The target is the oxidoreductase ylbE from Candidatus Burkholderia verschuerenii: MSSMKVLLIGAHGRTGRLIARRLHEQAVPFRALLRKSAHKSEFAAMGAEIVLGDLTHDFSHAFDDITHVVYAAGSAETEGVLQEREIDRDAVMRTADYAKRRRVHQLIVVSALSAYHPERNPLSLRH

The starting design is a 64-residue minibinder: MKIIIIDEDGNKIVYEDDDEIAESLKDDKKFQKLDGKNGDDFFEALTEALKEMIEEVKKEREKR

Folding the sequences together gives this model.
Amino acid sequence: MSSMKVLLIGAHGRTGRLIARRLHEQAVPFRALLRKSAHKSEFAAMGAEIVLGDLTHDFSHAFDDITHVVYAAGSAETEGVLQEREIDRDAVMRTADYAKRRRVHQLIVVSALSAYHPERNPLSLRH
Amino acid sequence: MKIIIIDEDGNKIVYEDDDEIAESLKDDKKFQKLDGKNGDDFFEALTEALKEMIEEVKKEREKR
């Protein structure tokens, strides 16, 4: 039997917390990538496996045994959002690369429509 | 809200219409090849979370 295992990136954000809550309610196993250990207990209470990592560095260790990745970091617009856009681009590209290397079945990127303006976004999991 | 779905075969789908996102995620069974129950539950959870987020953004805009 092959098991679905979800990696949630951006779990502590507005959209990420909604996703985490619904995954918990539906008993879907997931791993939450968190930057700060202070947030571990919140997501552990939702049944998440916790991995610590920084999106500006190597976080490929989070992708072990993952079949689906949900990237929700920077997905909710905040006023004055230039910092989110830069982090989102680099981190999304790294996420796609790690997912490709680990043969993840599907990558789902969630972004806010009102302010997100990706220039060119050559995301691919194809080898 | 924009949703970008990329699969291991190189297919890429982009949803940009809030109403289409909820409907389209229900129909993305082609990405569900393994455990039917967990896959159905995952997409249901994702769909419901995104619908909730879309509704929240919509209400924030309507307050003006």

The binder's first strand pairs with target residues H105 to S111 through backbone hydrogen bonds. Its second helix covers a hydrophobic patch that includes target I19, L23, V70, I108 and V110, and offers glutamates to target R14, R21 and R22.

All structures and binding effects here are predicted, not measured. Each design adds swaps to the incumbent, the best design so far.

## Design 1: I4L and L50F

Is the I4L, L50F variant a poorer predicted binder than the start?

Result: Yes, far poorer. Binder I4 pairs with the backbone of target V109, and binder L50 rests against target V110. The variant has no reliable pose. Both swaps stay hydrophobic, so shape may be the trouble: leucine favors strands less than isoleucine, and phenylalanine needs more room.

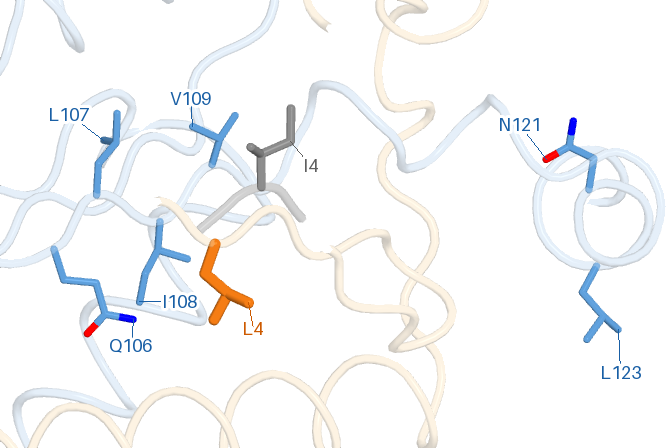
I4L among target Q106 to V109, N121 and L123, with the old side chain gray, the new one orange and target residues blue. Dashes in these pictures mark polar contacts in a single prediction; a bond that most other predictions lack is treated as absent in the text.

## Design 2: D28A and T47K

Would D28A and T47K make the binder better?

Result: Probably, yes. Neither position holds a steady target contact beforehand. Afterward, A28 in the binder's first helix grazes target Q106, while K47 in the second stays free. Binder M53 gains target T15, and binder N38 loses target M4. These small changes leave the improvement unexplained. Both swaps carry forward.

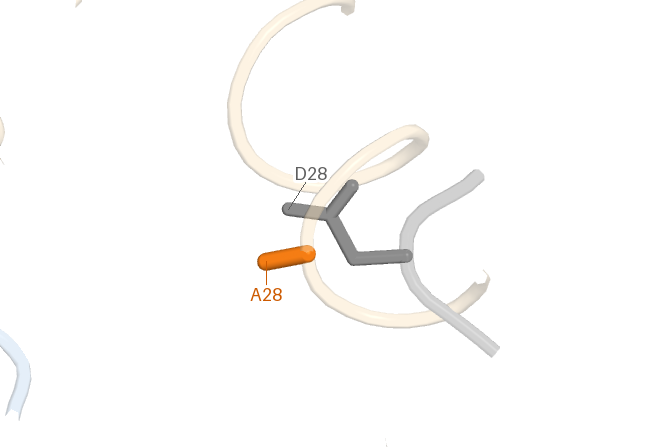
D28A, with no target residue near enough to draw.

## Design 3: K2D and I6T

Does the K2D, I6T variant lose predicted affinity?

Result: Yes, a great deal. Binder K2 and I6 pair with target S111 and L107, and the isoleucine also lies against target L123 and S124. The variant cannot be placed confidently. Aspartate is a poor strand former and threonine offers less hydrophobic surface, so either could undermine the pairing.

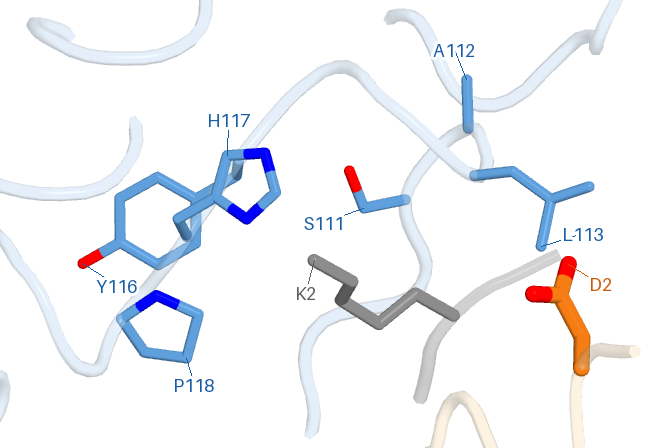
K2D laid onto the earlier pose, near target S111, Y116 and H117.

## Design 4: L46E and E56D

Is the L46E, E56D variant a poorer predicted binder than the incumbent?

Result: Yes, much poorer. The binder adopts a different pose. Its L46, formerly against target I19 and I108, becomes a glutamate that forms a salt bridge with target R22. Binder position 56 trades its bridge to target R14 for a hydrogen bond to H68. Placing charge in the hydrophobic patch plausibly costs more than the new bridge returns.

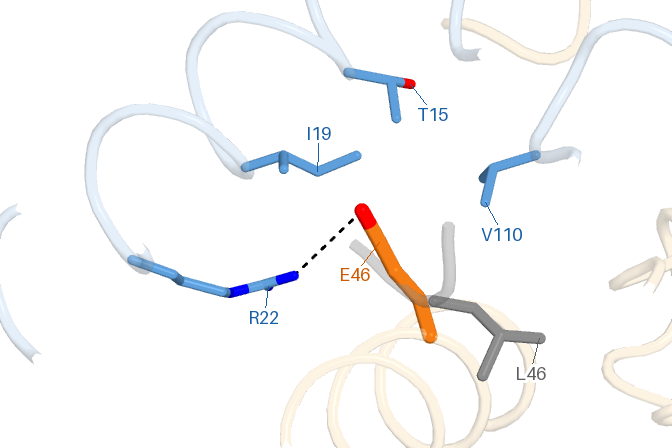
L46E near target T15, I19, R22 and V110, with the old binder laid onto the new pose.

## Design 5: Q32N and V57I

Would Q32N and V57I improve the binder?

Result: Probably, yes. Binder loop residue Q32 only brushes target Q106, whereas N32 hydrogen-bonds to target H68, suggesting that the shorter amide fits better. Binder position 57 loses a faint contact with target E77, while binder L34 and L46 pick up target T67 and V70, respectively. Both swaps join the incumbent.

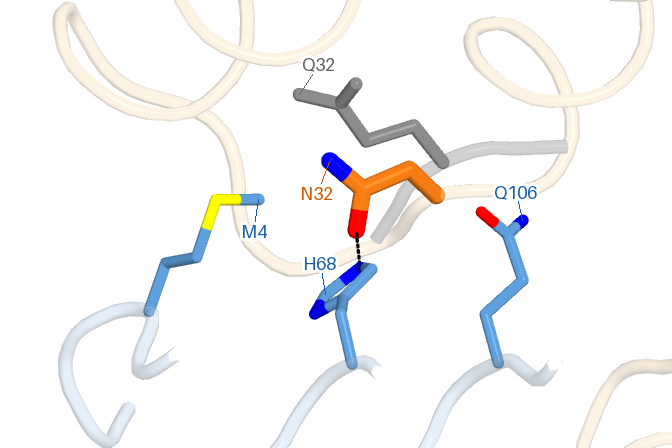
Q32N beside target M4, H68 and Q106.

## Design 6: E52Q and E56D

Does the E52Q, E56D variant lose modelled affinity?

Result: Yes, heavily. Binder E52 forms salt bridges with target R21 and R22, and binder E56 with target R14. The pose changes, and neither replacement keeps a steady contact. Glutamine removes a charge and aspartate shortens the reach, which probably loosens the helix from these arginines.

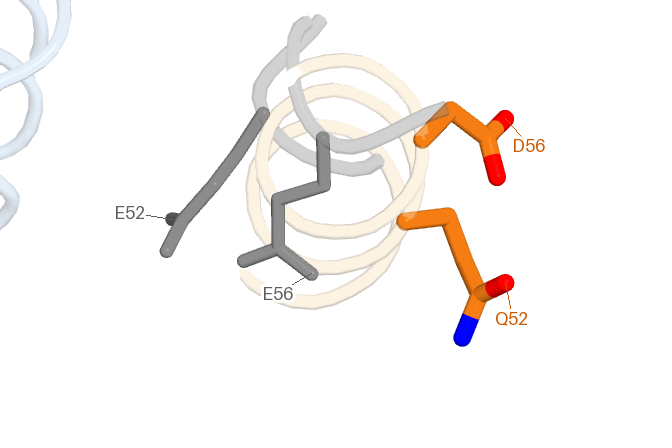
E52Q and E56D, with the old binder laid onto the new pose and no target residue close enough to draw.

## Design 7: D9Q and L50K

Is the D9Q, L50K variant expected to bind more poorly?

Result: Yes, far more poorly, and no dependable pose emerges. In the incumbent, loop residue D9 barely reaches target R126, while binder L50 covers target V110. A charged lysine on that nonpolar surface is the likelier culprit, though the swaps are not tested apart.

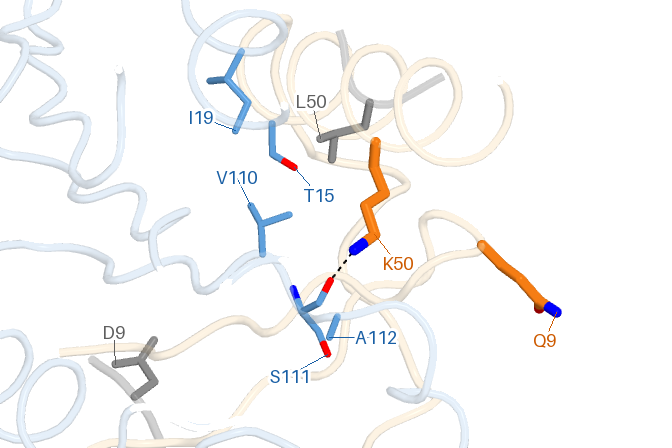
L50K and D9Q, with target T15, I19 and V110 to A112.

## Design 8: D7A and E52Q

Would D7A and E52Q make the binder better?

Result: Probably not; it looks much worse. In a different pose, binder position 7 loses light contacts with target H105, Q106, L125 and R126, and position 52 again loses its salt bridges. A second setback involving E52Q suggests that this charge matters, without isolating it.

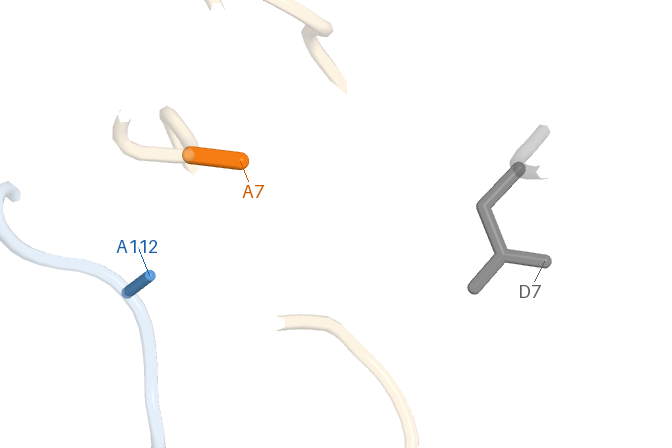
D7A near target A112, with the old binder laid onto the new pose.

## Design 9: I6V and K12V

Does the I6V, K12V variant lose predicted affinity?

Result: Yes, sharply. Binder position 6 now pairs with target V109 and S111 instead of L107, so the strand has changed register. Position 12, on the binder's second strand, loses its hydrogen bond to the backbone of target N121. Isoleucine's extra carbon or lysine's donor group may help set the original alignment.

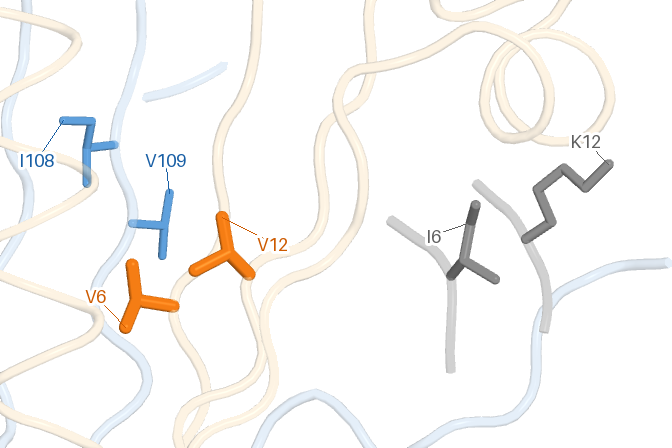
I6V and K12V with target I108 and V109, the old binder laid onto the new pose.

## Design 10: G36K and D41A

Is the G36K, D41A variant a poorer predicted binder?

Result: No, it is a better one. Binder position 36 still has no steady contact, and position 41 still skims target Q26 and V28. Nearby, binder K33 gains packing and a backbone hydrogen bond with target H105, while strand packing is reshuffled. Both new residues favor helices, so they may steady the start of the second helix. Both are kept.

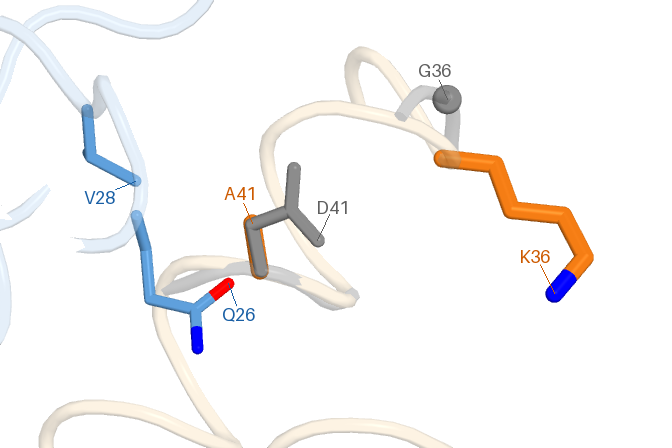
D41A and G36K, with target Q26 and V28.

## Design 11: K2V and F43Q

Would K2V and F43Q improve the binder?

Result: Probably not; it looks far worse. Binder V2 keeps the backbone pairing with target S111 and leans on Y116. Binder position 43 loses glancing contacts with target H68, Q106 and I108, the pose shifts, and binder K33 releases target H105. The aromatic ring may support the binder's fold more than its light contacts suggest.

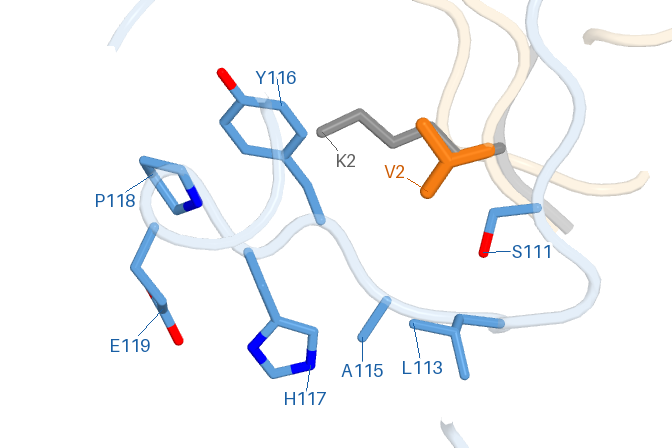
K2V near target S111, L113 and A115 to E119.

## Design 12: I3V and R64Q

Does the I3V, R64Q variant lose computed affinity?

Result: No, it is roughly preserved. Either β-branched residue at binder position 3 just grazes target I108 and V109, and the binder's last residue has no steady contact either way. The incumbent stays.

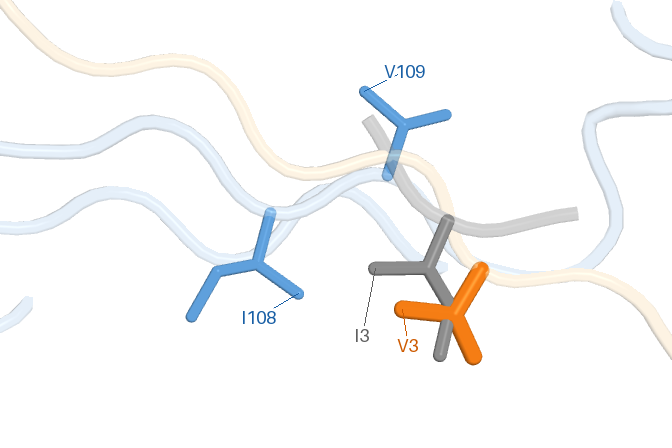
I3V beside target I108 and V109.

## Design 13: D35L and E60D

Is the D35L, E60D variant expected to be a poorer binder?

Result: Yes, by a wide margin. Binder loop residue D35 nestles against target S3 and M4, hydrogen-bonding to the latter's backbone. Leucine's side chain cannot make that bond, and it meets target I108 in a shifted pose. Binder D60 retains the salt bridge to target R14, so suspicion falls mainly on D35L.

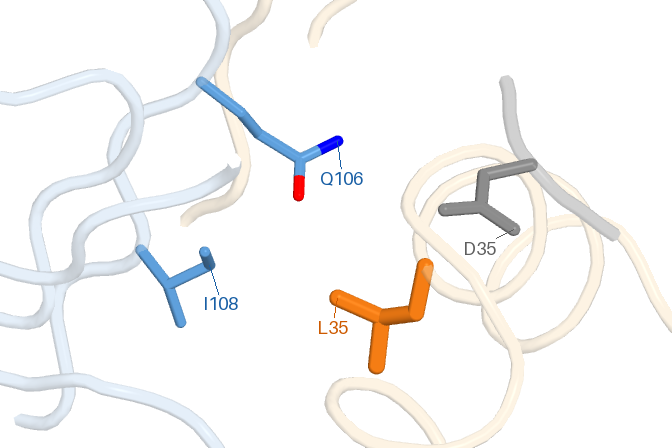
D35L near target Q106 and I108, with the old binder laid onto the new pose.

## Design 14: I6E and A28G

Would I6E and A28G make the binder better?

Result: Probably not; it looks much worse. Binder E6 keeps its backbone pairing with target L107 and hydrogen-bonds to S124, but loses the packing against L107. Binder G28 drops the backbone hydrogen bond that A28 by now makes to target Q106, and the pose shifts. Lost hydrophobic contact and a floppier helix could both contribute.

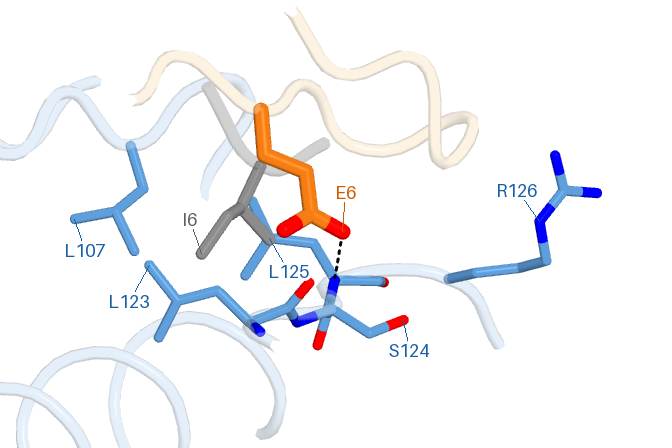
I6E among target L107 and L123 to R126.

## Design 15: Y15A and F31Y

Does the Y15A, F31Y variant lose predicted affinity?

Result: No, it gains affinity. Binder position 31 goes from brushing target H105 and Q106 to making a backbone hydrogen bond with H105. Binder position 15 has no steady contact before or after. Binder I3, I5 and I6 gain packing against target V110, I108 and L123, respectively, suggesting a better-seated strand. Both swaps carry forward.

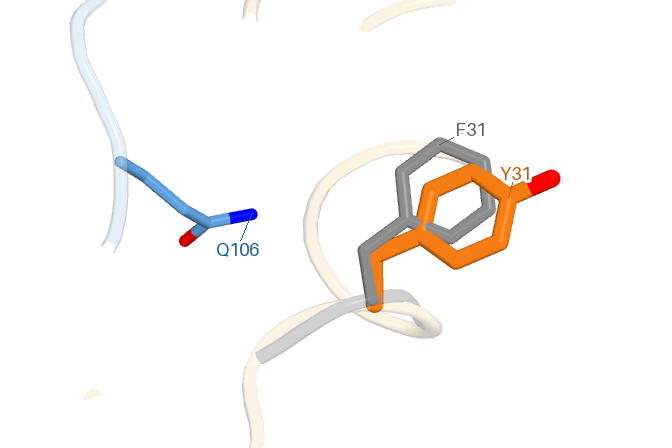
F31Y beside target Q106.

## Design 16: N32H and D35Q

Is the N32H, D35Q variant a poorer predicted binder?

Result: Yes, far poorer. The hydrogen bonds from binder N32 to target H68 and from binder D35 to target M4 give way to faint contacts, and binder K33 loses its bond to target H105. Both replacements are polar but larger, so this loop seems to need a precise reach.

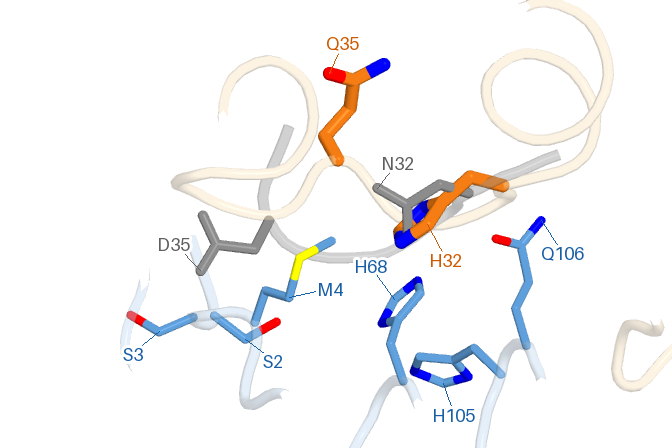
N32H and D35Q, with target S2 to M4, H68, H105 and Q106.

## The overall best

Design 15 is the best, carrying Y15A, D28A, F31Y, Q32N, G36K, D41A, T47K and V57I. It is predicted to bind far better than the start, with a confidently modelled interface.

Its sequence is: MKIIIIDEDGNKIVAEDDDEIAESLKDAKKYNKLDKKNGDAFFEALKEALKEMIEEIKKEREKR

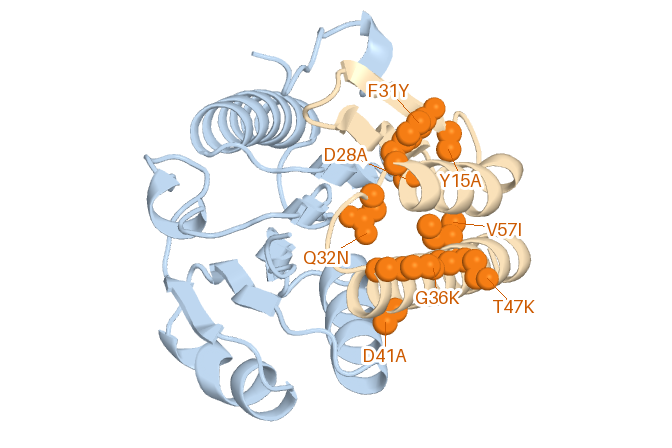
The final complex, with the target pale blue, the binder pale orange and side chains changed from the start as orange spheres.

## What this target wants

Because the swaps come in pairs, single-residue preferences are inferences. The predictions favor a binder strand whose positions 2, 4, 6 and 8 pair with target S111, V109, L107 and H105, with isoleucine at 4 and 6. Alongside it, they favor a hydrophobic helix face of F42, L46, A49, L50 and M53, edged by glutamates at 52, 56 and 60 that meet target R22 and R14.

In the binder's loop, they favor short polar side chains: N32 for target H68 and D35 for the backbone of target M4. The predicted gains come from the margins of the interface, with its core left intact. The predictions argue against charge at binder positions 46 and 50, extra bulk at 50, smaller or polar residues at 6, neutralizing E52, shortening E56, and enlarging N32 or D35.